The target was methylmalonyl-CoA epimerase from an Actinomycetota bacterium. Its binding site was a stretch of β-sheet with aromatic, aliphatic and polar side chains, bordered by loops and short helices carrying several positive charges.

Target sequence: MGNDTGPEWETLILGIDHVGIAVPDLDTGRNLFEGVLGLRQHHAETNETQGVSESMIAFPDQGAEIQLLAPLGPDTPIGKFLNTRGPGIQQLALRVSDVELVAAQIRAQGIRMLYDTARVGTAGSLVNFAHPADCGGVLIEFVQHG

The starting design was a helical minibinder of 64 residues: SEEEEEQEELLQMALMYIEEYVEALENGDEEAAEEALEKIKELAKNLSSEDEEVVYWLLWYLSR

Here is the predicted structure of the unmutated complex.
Amino acid sequence: MGNDTGPEWETLILGIDHVGIAVPDLDTGRNLFEGVLGLRQHHAETNETQGVSESMIAFPDQGAEIQLLAPLGPDTPIGKFLNTRGPGIQQLALRVSDVELVAAQIRAQGIRMLYDTARVGTAGSLVNFAHPADCGGVLIEFVQHG
Amino acid sequence: SEEEEEQEELLQMALMYIEEYVEALENGDEEAAEEALEKIKELAKNLSSEDEEVVYWLLWYLSR
């Protein structure tokens, strides 16, 4: 029963969905990506309850996006990240064809997934996460779209 | 180590309460949501900085 048990990653990992970047305020990040680099914000949203501001910046090829994340105060999700780590990449999201199969193969390699089954993300997506300590300090999201 | 095992246990409990928080919000159960949130905050005080960051980010991301 020889097995070709290597991961079929070319059918599972489809691309980068987005890169989340923590910034002290959205204008700082937009000045770089829009002002200097000529890219375009296509969506912005603020969650007043949890104190997170978000700006999604698209590329001309409409592939992966930049997700800028800024805090409304220091005691908020992004504020805590900035206090500990400073500005920088907060997470990397990989678009996948089947988040449960990806999670199973990643667990088989000894990497912790944060949830035993995927959670619902935006627009009905399914998401799960690998622990940053097992991923070189990067929080990696796996997102399956419809 | 015993410290690593304790940290993992605390993290898993916080993730469980995030699930309860999200479910409570979906059901309109404000009391359950408030109780879950208080548990998350209590657990977070004892997490490493890295795990606290993950927990609070997930709390926002999964409940937005």

The binder's third helix made most of the contacts, and its first helix supplied others. All structures and outcomes here came from computational prediction, and none was measured in a laboratory.

## Candidate 1: positions 54, 57 and 60

Val54→Glu, Trp57→Gln and Trp60→Asn together were predicted to weaken binding greatly relative to the starting design. Binder Val54 had touched target Pro132, while Trp57 had lain against target Gln91, Phe129 and Leu139 and hydrogen-bonded to Gln90. Binder Trp60 had covered target Asn47, Gln50, Val52, Leu69 and Pro77. The variant could not be placed reliably on the target. Removing so much nonpolar surface from the third helix was the likely cause, though no single change could be blamed.

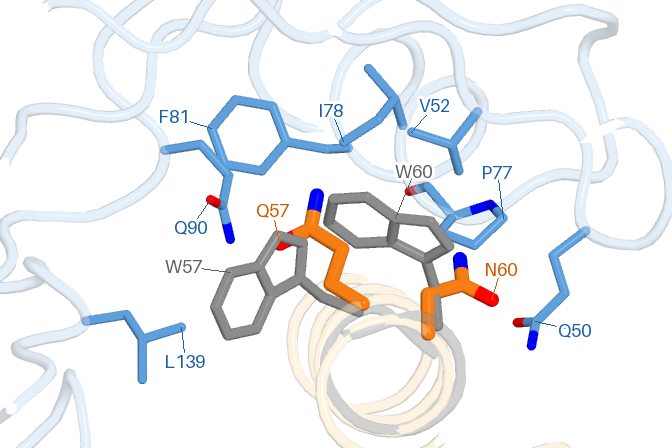
Trp57→Gln and Trp60→Asn are overlaid on the earlier pose, with old side chains gray, new ones orange and target residues, including Gln50, Val52, Gln90 and Leu139, blue. Here and below, any dashes link polar atoms that lie close in one sampled model; the text counts only contacts that most of the models share.

## Candidate 2: position 60

Trp60→Gly alone gave a predicted loss. With no side chain to replace the broad indole ring, glycine only grazed target Pro77 and Ile78. The binder shifted and lost its salt bridges to target Arg112 and Arg85, suggesting that the tryptophan helped seat the whole molecule.

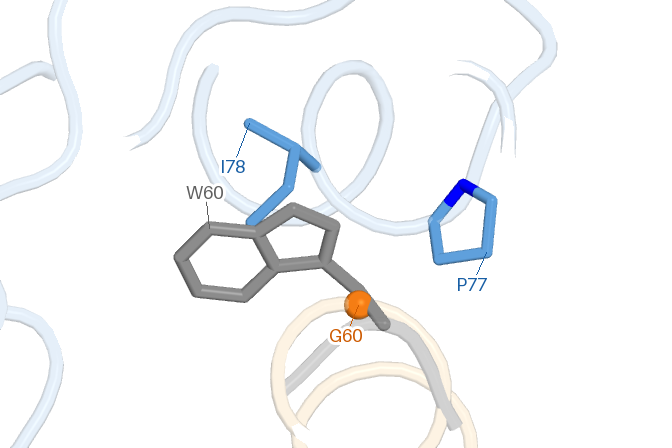
Trp60→Gly is shown near target Pro77 and Ile78, with the old binder overlaid on the new pose.

## Candidate 3: position 53

Glu53→Arg left predicted binding about the same. The third-helix glutamate had formed a salt bridge with target Arg85. Arginine put a like charge there instead, but kept the packing against target Phe81 and the hydrogen bond to Thr84, and also reached Lys80. The charge pair therefore seemed dispensable.

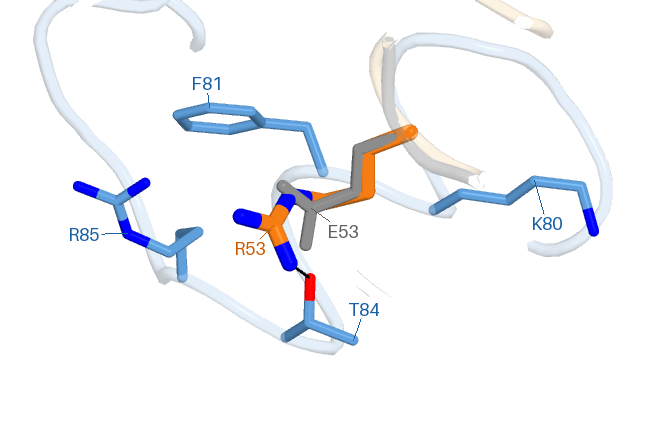
Glu53→Arg is shown with target Lys80, Phe81, Thr84 and Arg85.

## Candidate 4: position 53

Glu53→Met was predicted to strengthen binding, and this candidate became the current lead. Methionine gave up the salt bridge and hydrogen bond and rested against target Lys80, Phe81, Thr84 and Arg85. An uncharged, flexible chain probably suited the phenyl ring and the hydrocarbon stems around it. Binder Glu52 also gained contact with target Lys80, as did binder Trp60 with target Glu54.

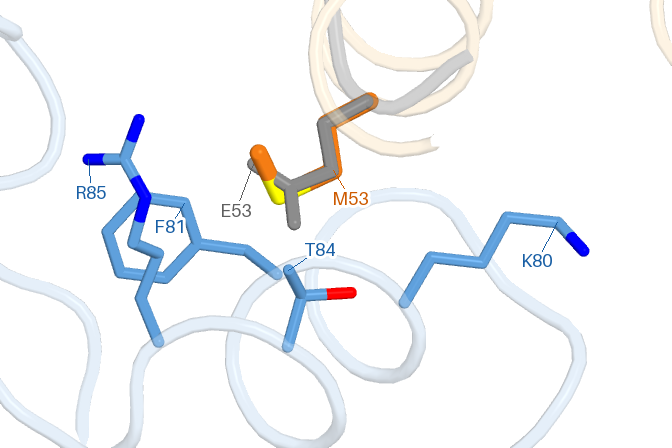
Glu53→Met is shown beside target Lys80, Phe81, Thr84 and Arg85.

## Candidate 5: positions 51, 56 and 61

Combining Asp51→Tyr, Tyr56→Phe and Tyr61→Phe brought a large predicted loss. Binder position 51 traded its hydrogen bond to target His131 for simple packing, and Phe56 left target Lys80 for Val52, Leu69 and Ile78 while staying on Pro77. Binder Phe61 remained beside target Glu141 without the hydroxyl that had bonded to it. The missing hydrogen bonds may have outweighed the added packing, but the changes were not tested singly.

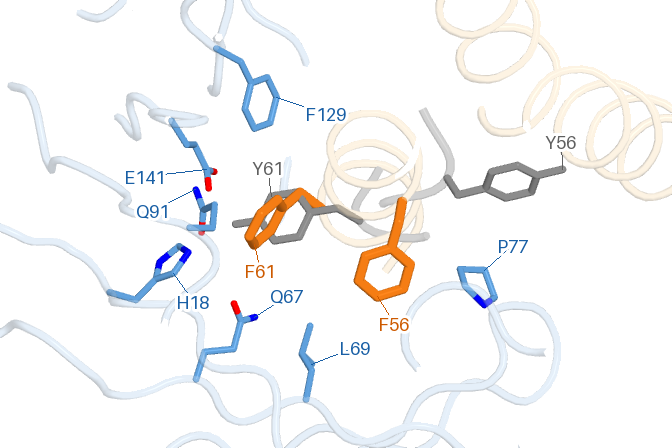
Tyr61→Phe and Tyr56→Phe are shown with target His18, Leu69, Pro77, Phe129 and Glu141.

## Candidate 6: positions 12, 15 and 53

With Gln12→Asn, Leu15→Phe and Met53→Leu, the design was predicted to bind much more weakly. On the first helix, position 12 lost its marginal contact with target Leu114, while Phe15 kept that target residue but no longer reached Tyr115. Binder Leu53 had the same partners as methionine, and the backbone hydrogen bond between binder Trp60 and target Gln50 disappeared. A poorer fit on either helix could have been responsible.

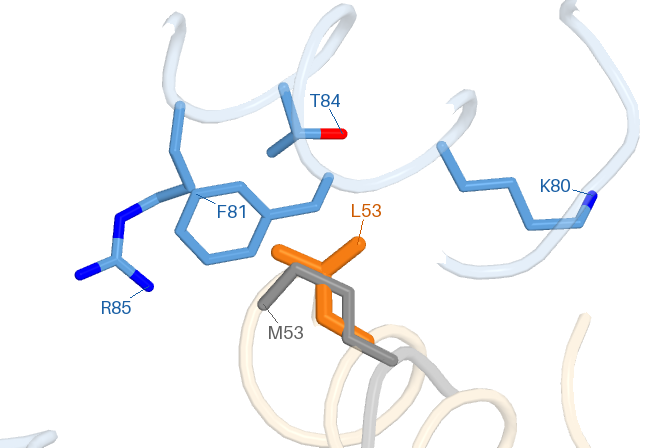
Met53→Leu is shown against target Lys80, Phe81, Thr84 and Arg85.

## Candidate 7: position 19

Glu19→Asp was expected to enhance affinity, and it joined Met53 in the current lead. The shorter first-helix side chain kept the salt bridge to target Arg119 but gave up packing against Tyr115 and Arg119. No new contact accounted for the improvement.

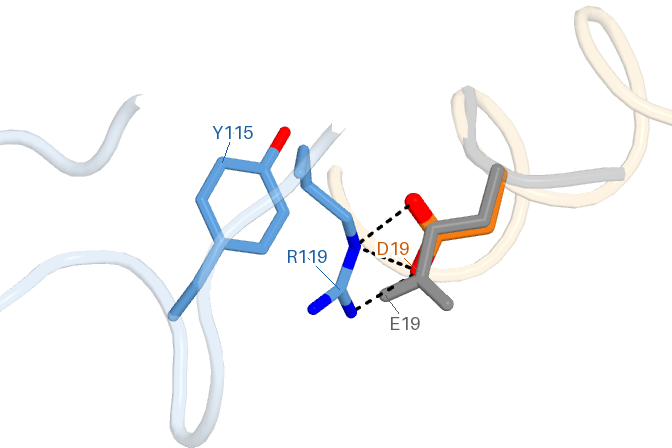
Glu19→Asp is shown with target Tyr115 and Arg119.

## Candidate 8: position 60

Trp60→Gly, now made in the lead carrying Asp19 and Met53, was predicted to diminish binding sharply. Packing against target Asn47, Val52 and Leu69 vanished, leaving only faint contact with Gln50 and Pro77. Binder Leu62 and Arg64 also lost their packing against target Arg119 and Thr122, respectively, so the ring appeared to support the binder's whole C-terminal end.

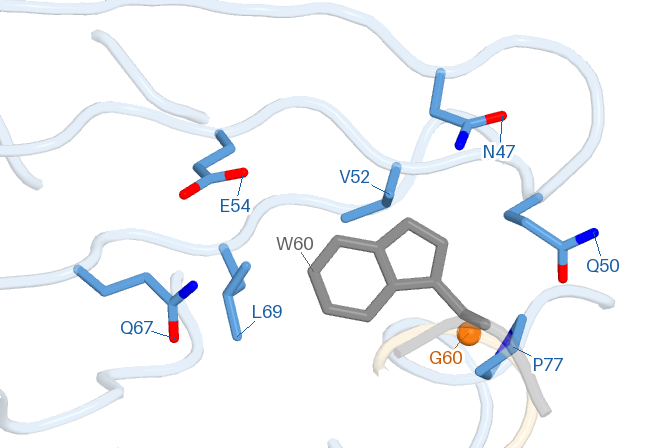
Trp60→Gly is shown among target Asn47, Gln50, Val52, Leu69 and Pro77.

## Candidate 9: position 19

Asp19→Ile made no appreciable difference to predicted binding, and Asp19 stayed. Isoleucine replaced the salt bridge with packing against target Tyr115 and Arg119, and binder Leu15 gained a backbone hydrogen bond to that tyrosine. These contacts may have offset the lost charge pair.

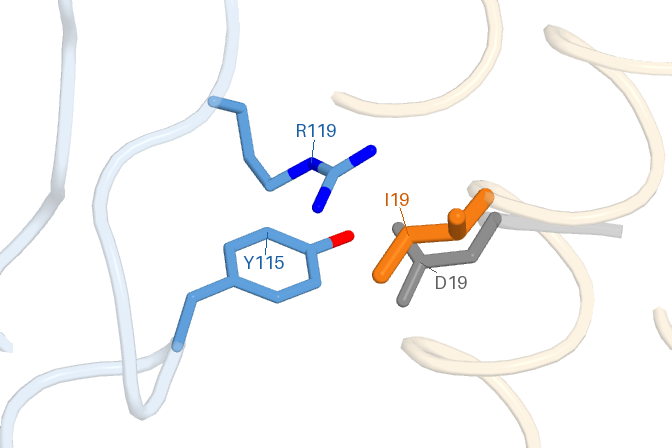
Asp19→Ile is shown beside target Tyr115 and Arg119.

## Candidate 10: positions 50, 53 and 60

A large predicted loss followed Glu50→Lys, Met53→Lys and Trp60→Gly. Binder position 50 lost its salt bridge to target Arg85, and both new lysines lay near that positive residue. Glycine again made little contact, the binder moved, and its Trp57 lost the hydrogen bond to target Gln90. Since Trp60→Gly alone had been very costly in this lead, the lysines' share remained unknown.

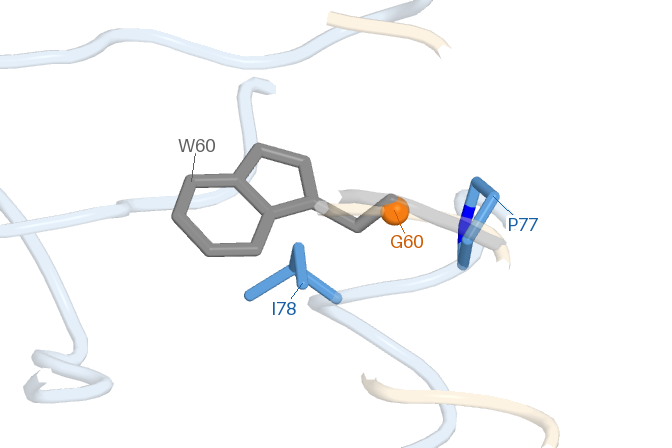
Trp60→Gly is shown by target Pro77 and Ile78, with the old binder superimposed on the new pose.

## Candidate 11: position 53

After Met53→Tyr, predicted affinity was essentially unchanged, and methionine was kept. Tyrosine stayed on target Phe81 and exchanged Thr84 and Arg85 for Lys80. The site apparently had room for a ring without rewarding it.

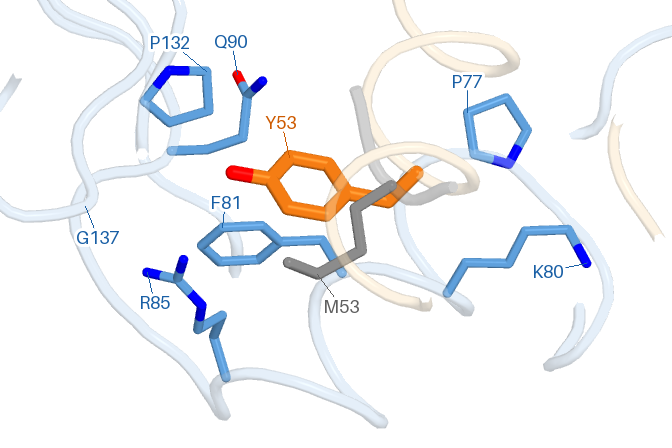
Met53→Tyr is shown with target residues including Lys80, Phe81 and Arg85.

## Candidate 12: positions 8, 60 and 62

Glu8→Pro, Trp60→Phe and Leu62→Asn were together expected to reduce affinity greatly. Proline, which tends to disrupt helices, removed the first helix's salt bridge to target Arg112. The smaller ring at position 60 reached only target Leu69 and Ile78, and polar Asn62 scarcely met target Tyr115 and Arg119, where leucine had packed. Any of these could have contributed.

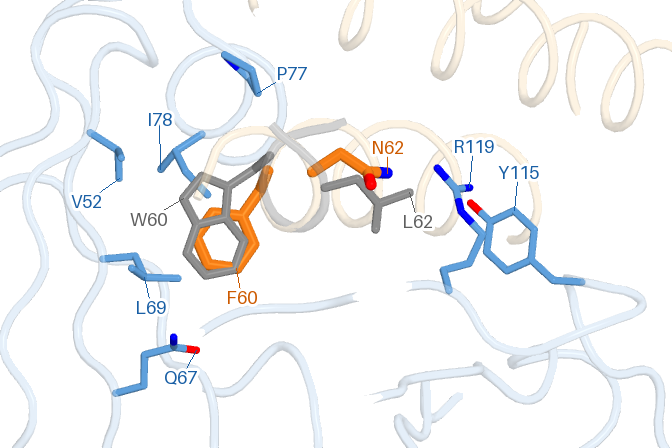
Trp60→Phe and Leu62→Asn are shown with target Leu69, Ile78, Tyr115 and Arg119, with the old binder overlaid on the new pose.

## Candidate 13: positions 50, 54 and 61

The combination of Glu50→Asp, Val54→Phe and Tyr61→Trp was predicted to weaken binding. Binder Asp50 kept the salt bridge to target Arg85 but left Pro132. Binder Phe54 added contact with target Leu139, and Trp61 reached target His18 and Gln67 while still hydrogen-bonding to Glu141. However, binder Asp51 lost its bond to target His131, and Leu62 came off target Arg119. The bulkier rings may have disturbed how the helix sat.

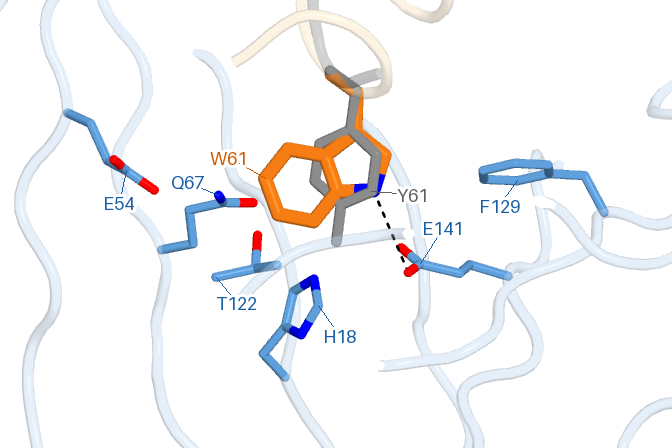
Tyr61→Trp is shown among target His18, Gln67, Phe129 and Glu141.

## Candidate 14: position 8

Glu8→Lys had little effect on predicted binding and was not adopted. Lysine lay against target Arg112 despite their like charges, replacing the salt bridge. Tolerance of this reversal suggested that the bridge contributed little.

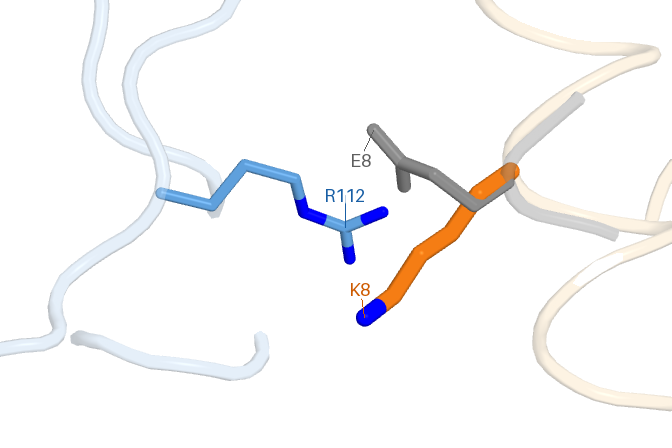
Glu8→Lys is shown next to target Arg112.

## Candidate 15: position 53

The Met53→Phe variant was predicted to bind about as tightly as the current lead, which was retained. Phenylalanine kept target Phe81 and Arg85, left Thr84 and reached Gln90 and Leu139. Binder Trp57 gained packing against target Gly20 and Leu69 but lost its hydrogen bond to Gln90, possibly an even trade.

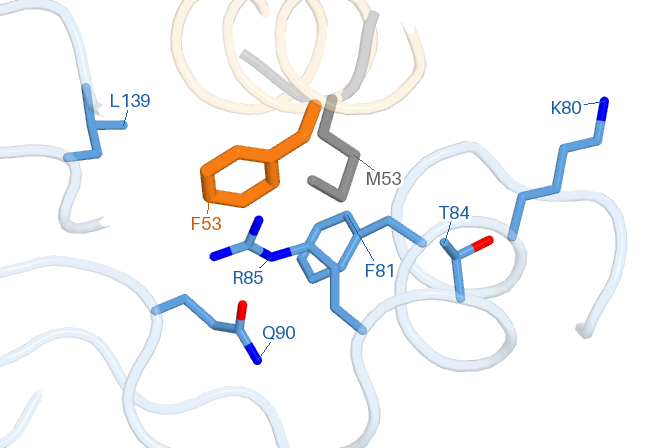
Met53→Phe is shown with target Phe81, Arg85, Gln90 and Leu139.

## Candidate 16: position 62

Leu62→Val produced a large predicted loss. Near the end of the third helix, leucine had reached target Tyr115 and Arg119, whereas valine made no consistent contact. Binder Trp60 and Ser63 also lost their hydrogen bonds to target Gln50, although binder Tyr21 gained one. Valine was probably too short, and its β-branching is also less favorable in a helix.

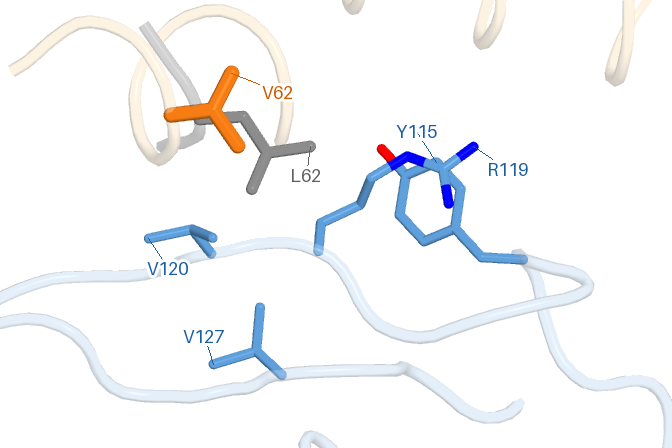
Leu62→Val is shown near target Tyr115, Arg119, Val120 and Val127.

## Candidate 17: positions 54, 56 and 58

Val54→Thr, Tyr56→Phe and Leu58→Ile together were predicted to boost binding, and all were kept. Binder position 54 moved from target Pro132 to Leu139, and Ile58 added that same target leucine to its contact with Phe129. Binder Phe56 stayed on target Pro77 but left Lys80. On the first helix, Glu8 and Leu11 engaged target His131 as binder Asp51 released it, and Tyr21 hydrogen-bonded to target Gln50.

A closer fit around target Leu139 was a plausible reason, but no change could be credited alone. Tyr56→Phe had also been part of the large predicted loss in candidate 5.

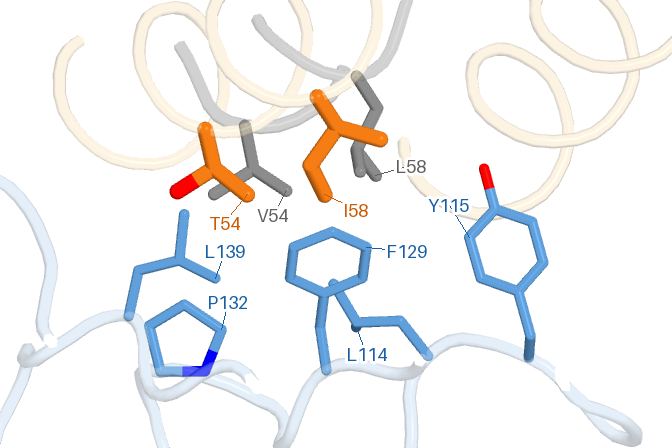
Leu58→Ile and Val54→Thr are shown with target Leu114, Tyr115, Phe129, Pro132 and Leu139.

## The final design and what the target favored

Candidate 17 was the best overall and was predicted to bind far more tightly than the start. It carried Glu19→Asp, Glu53→Met, Val54→Thr, Tyr56→Phe and Leu58→Ile.

Final sequence: SEEEEEQEELLQMALMYIDEYVEALENGDEEAAEEALEKIKELAKNLSSEDEMTVFWILWYLSR

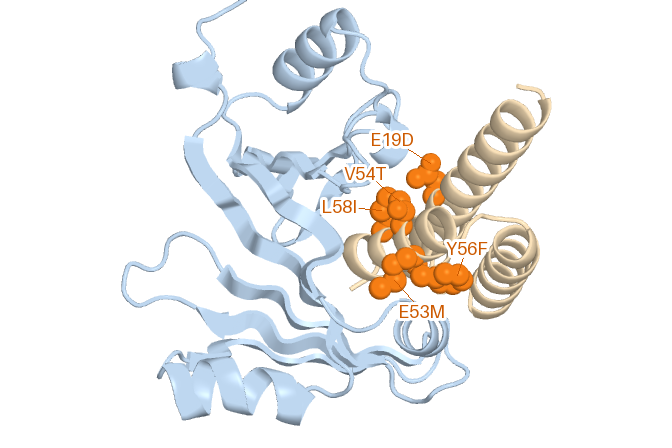
The final complex is shown with the target pale blue, the binder pale orange and side chains that differ from the start as orange spheres.

The predictions favored a third helix that laid large, mostly nonpolar side chains across the target's sheet. The clearest requirements were binder Trp60, beside target Val52 and Leu69, and binder Leu62, long enough to reach target Tyr115 and Arg119. Binder Trp57 packed broadly around target Gln90 and Leu139, Tyr61 hydrogen-bonded to target Glu141, and Leu15 covered target Leu114 and Tyr115. These also looked worth keeping, though they were changed only in groups.

At binder position 53, facing target Phe81, the predictions preferred methionine or an aromatic ring to glutamate or arginine. Binder Thr54, Phe56 and Ile58 were favored as a set. Aspartate and isoleucine served about equally at position 19, and position 8 accepted either charge, so the salt bridges at these positions appeared optional.

The predictions argued against stripping the side chain from position 60 or shortening Leu62. More tentatively, they disfavored replacing the tryptophans with small polar residues, removing the Tyr61 hydroxyl, or adding bulk at positions 54 and 61 together.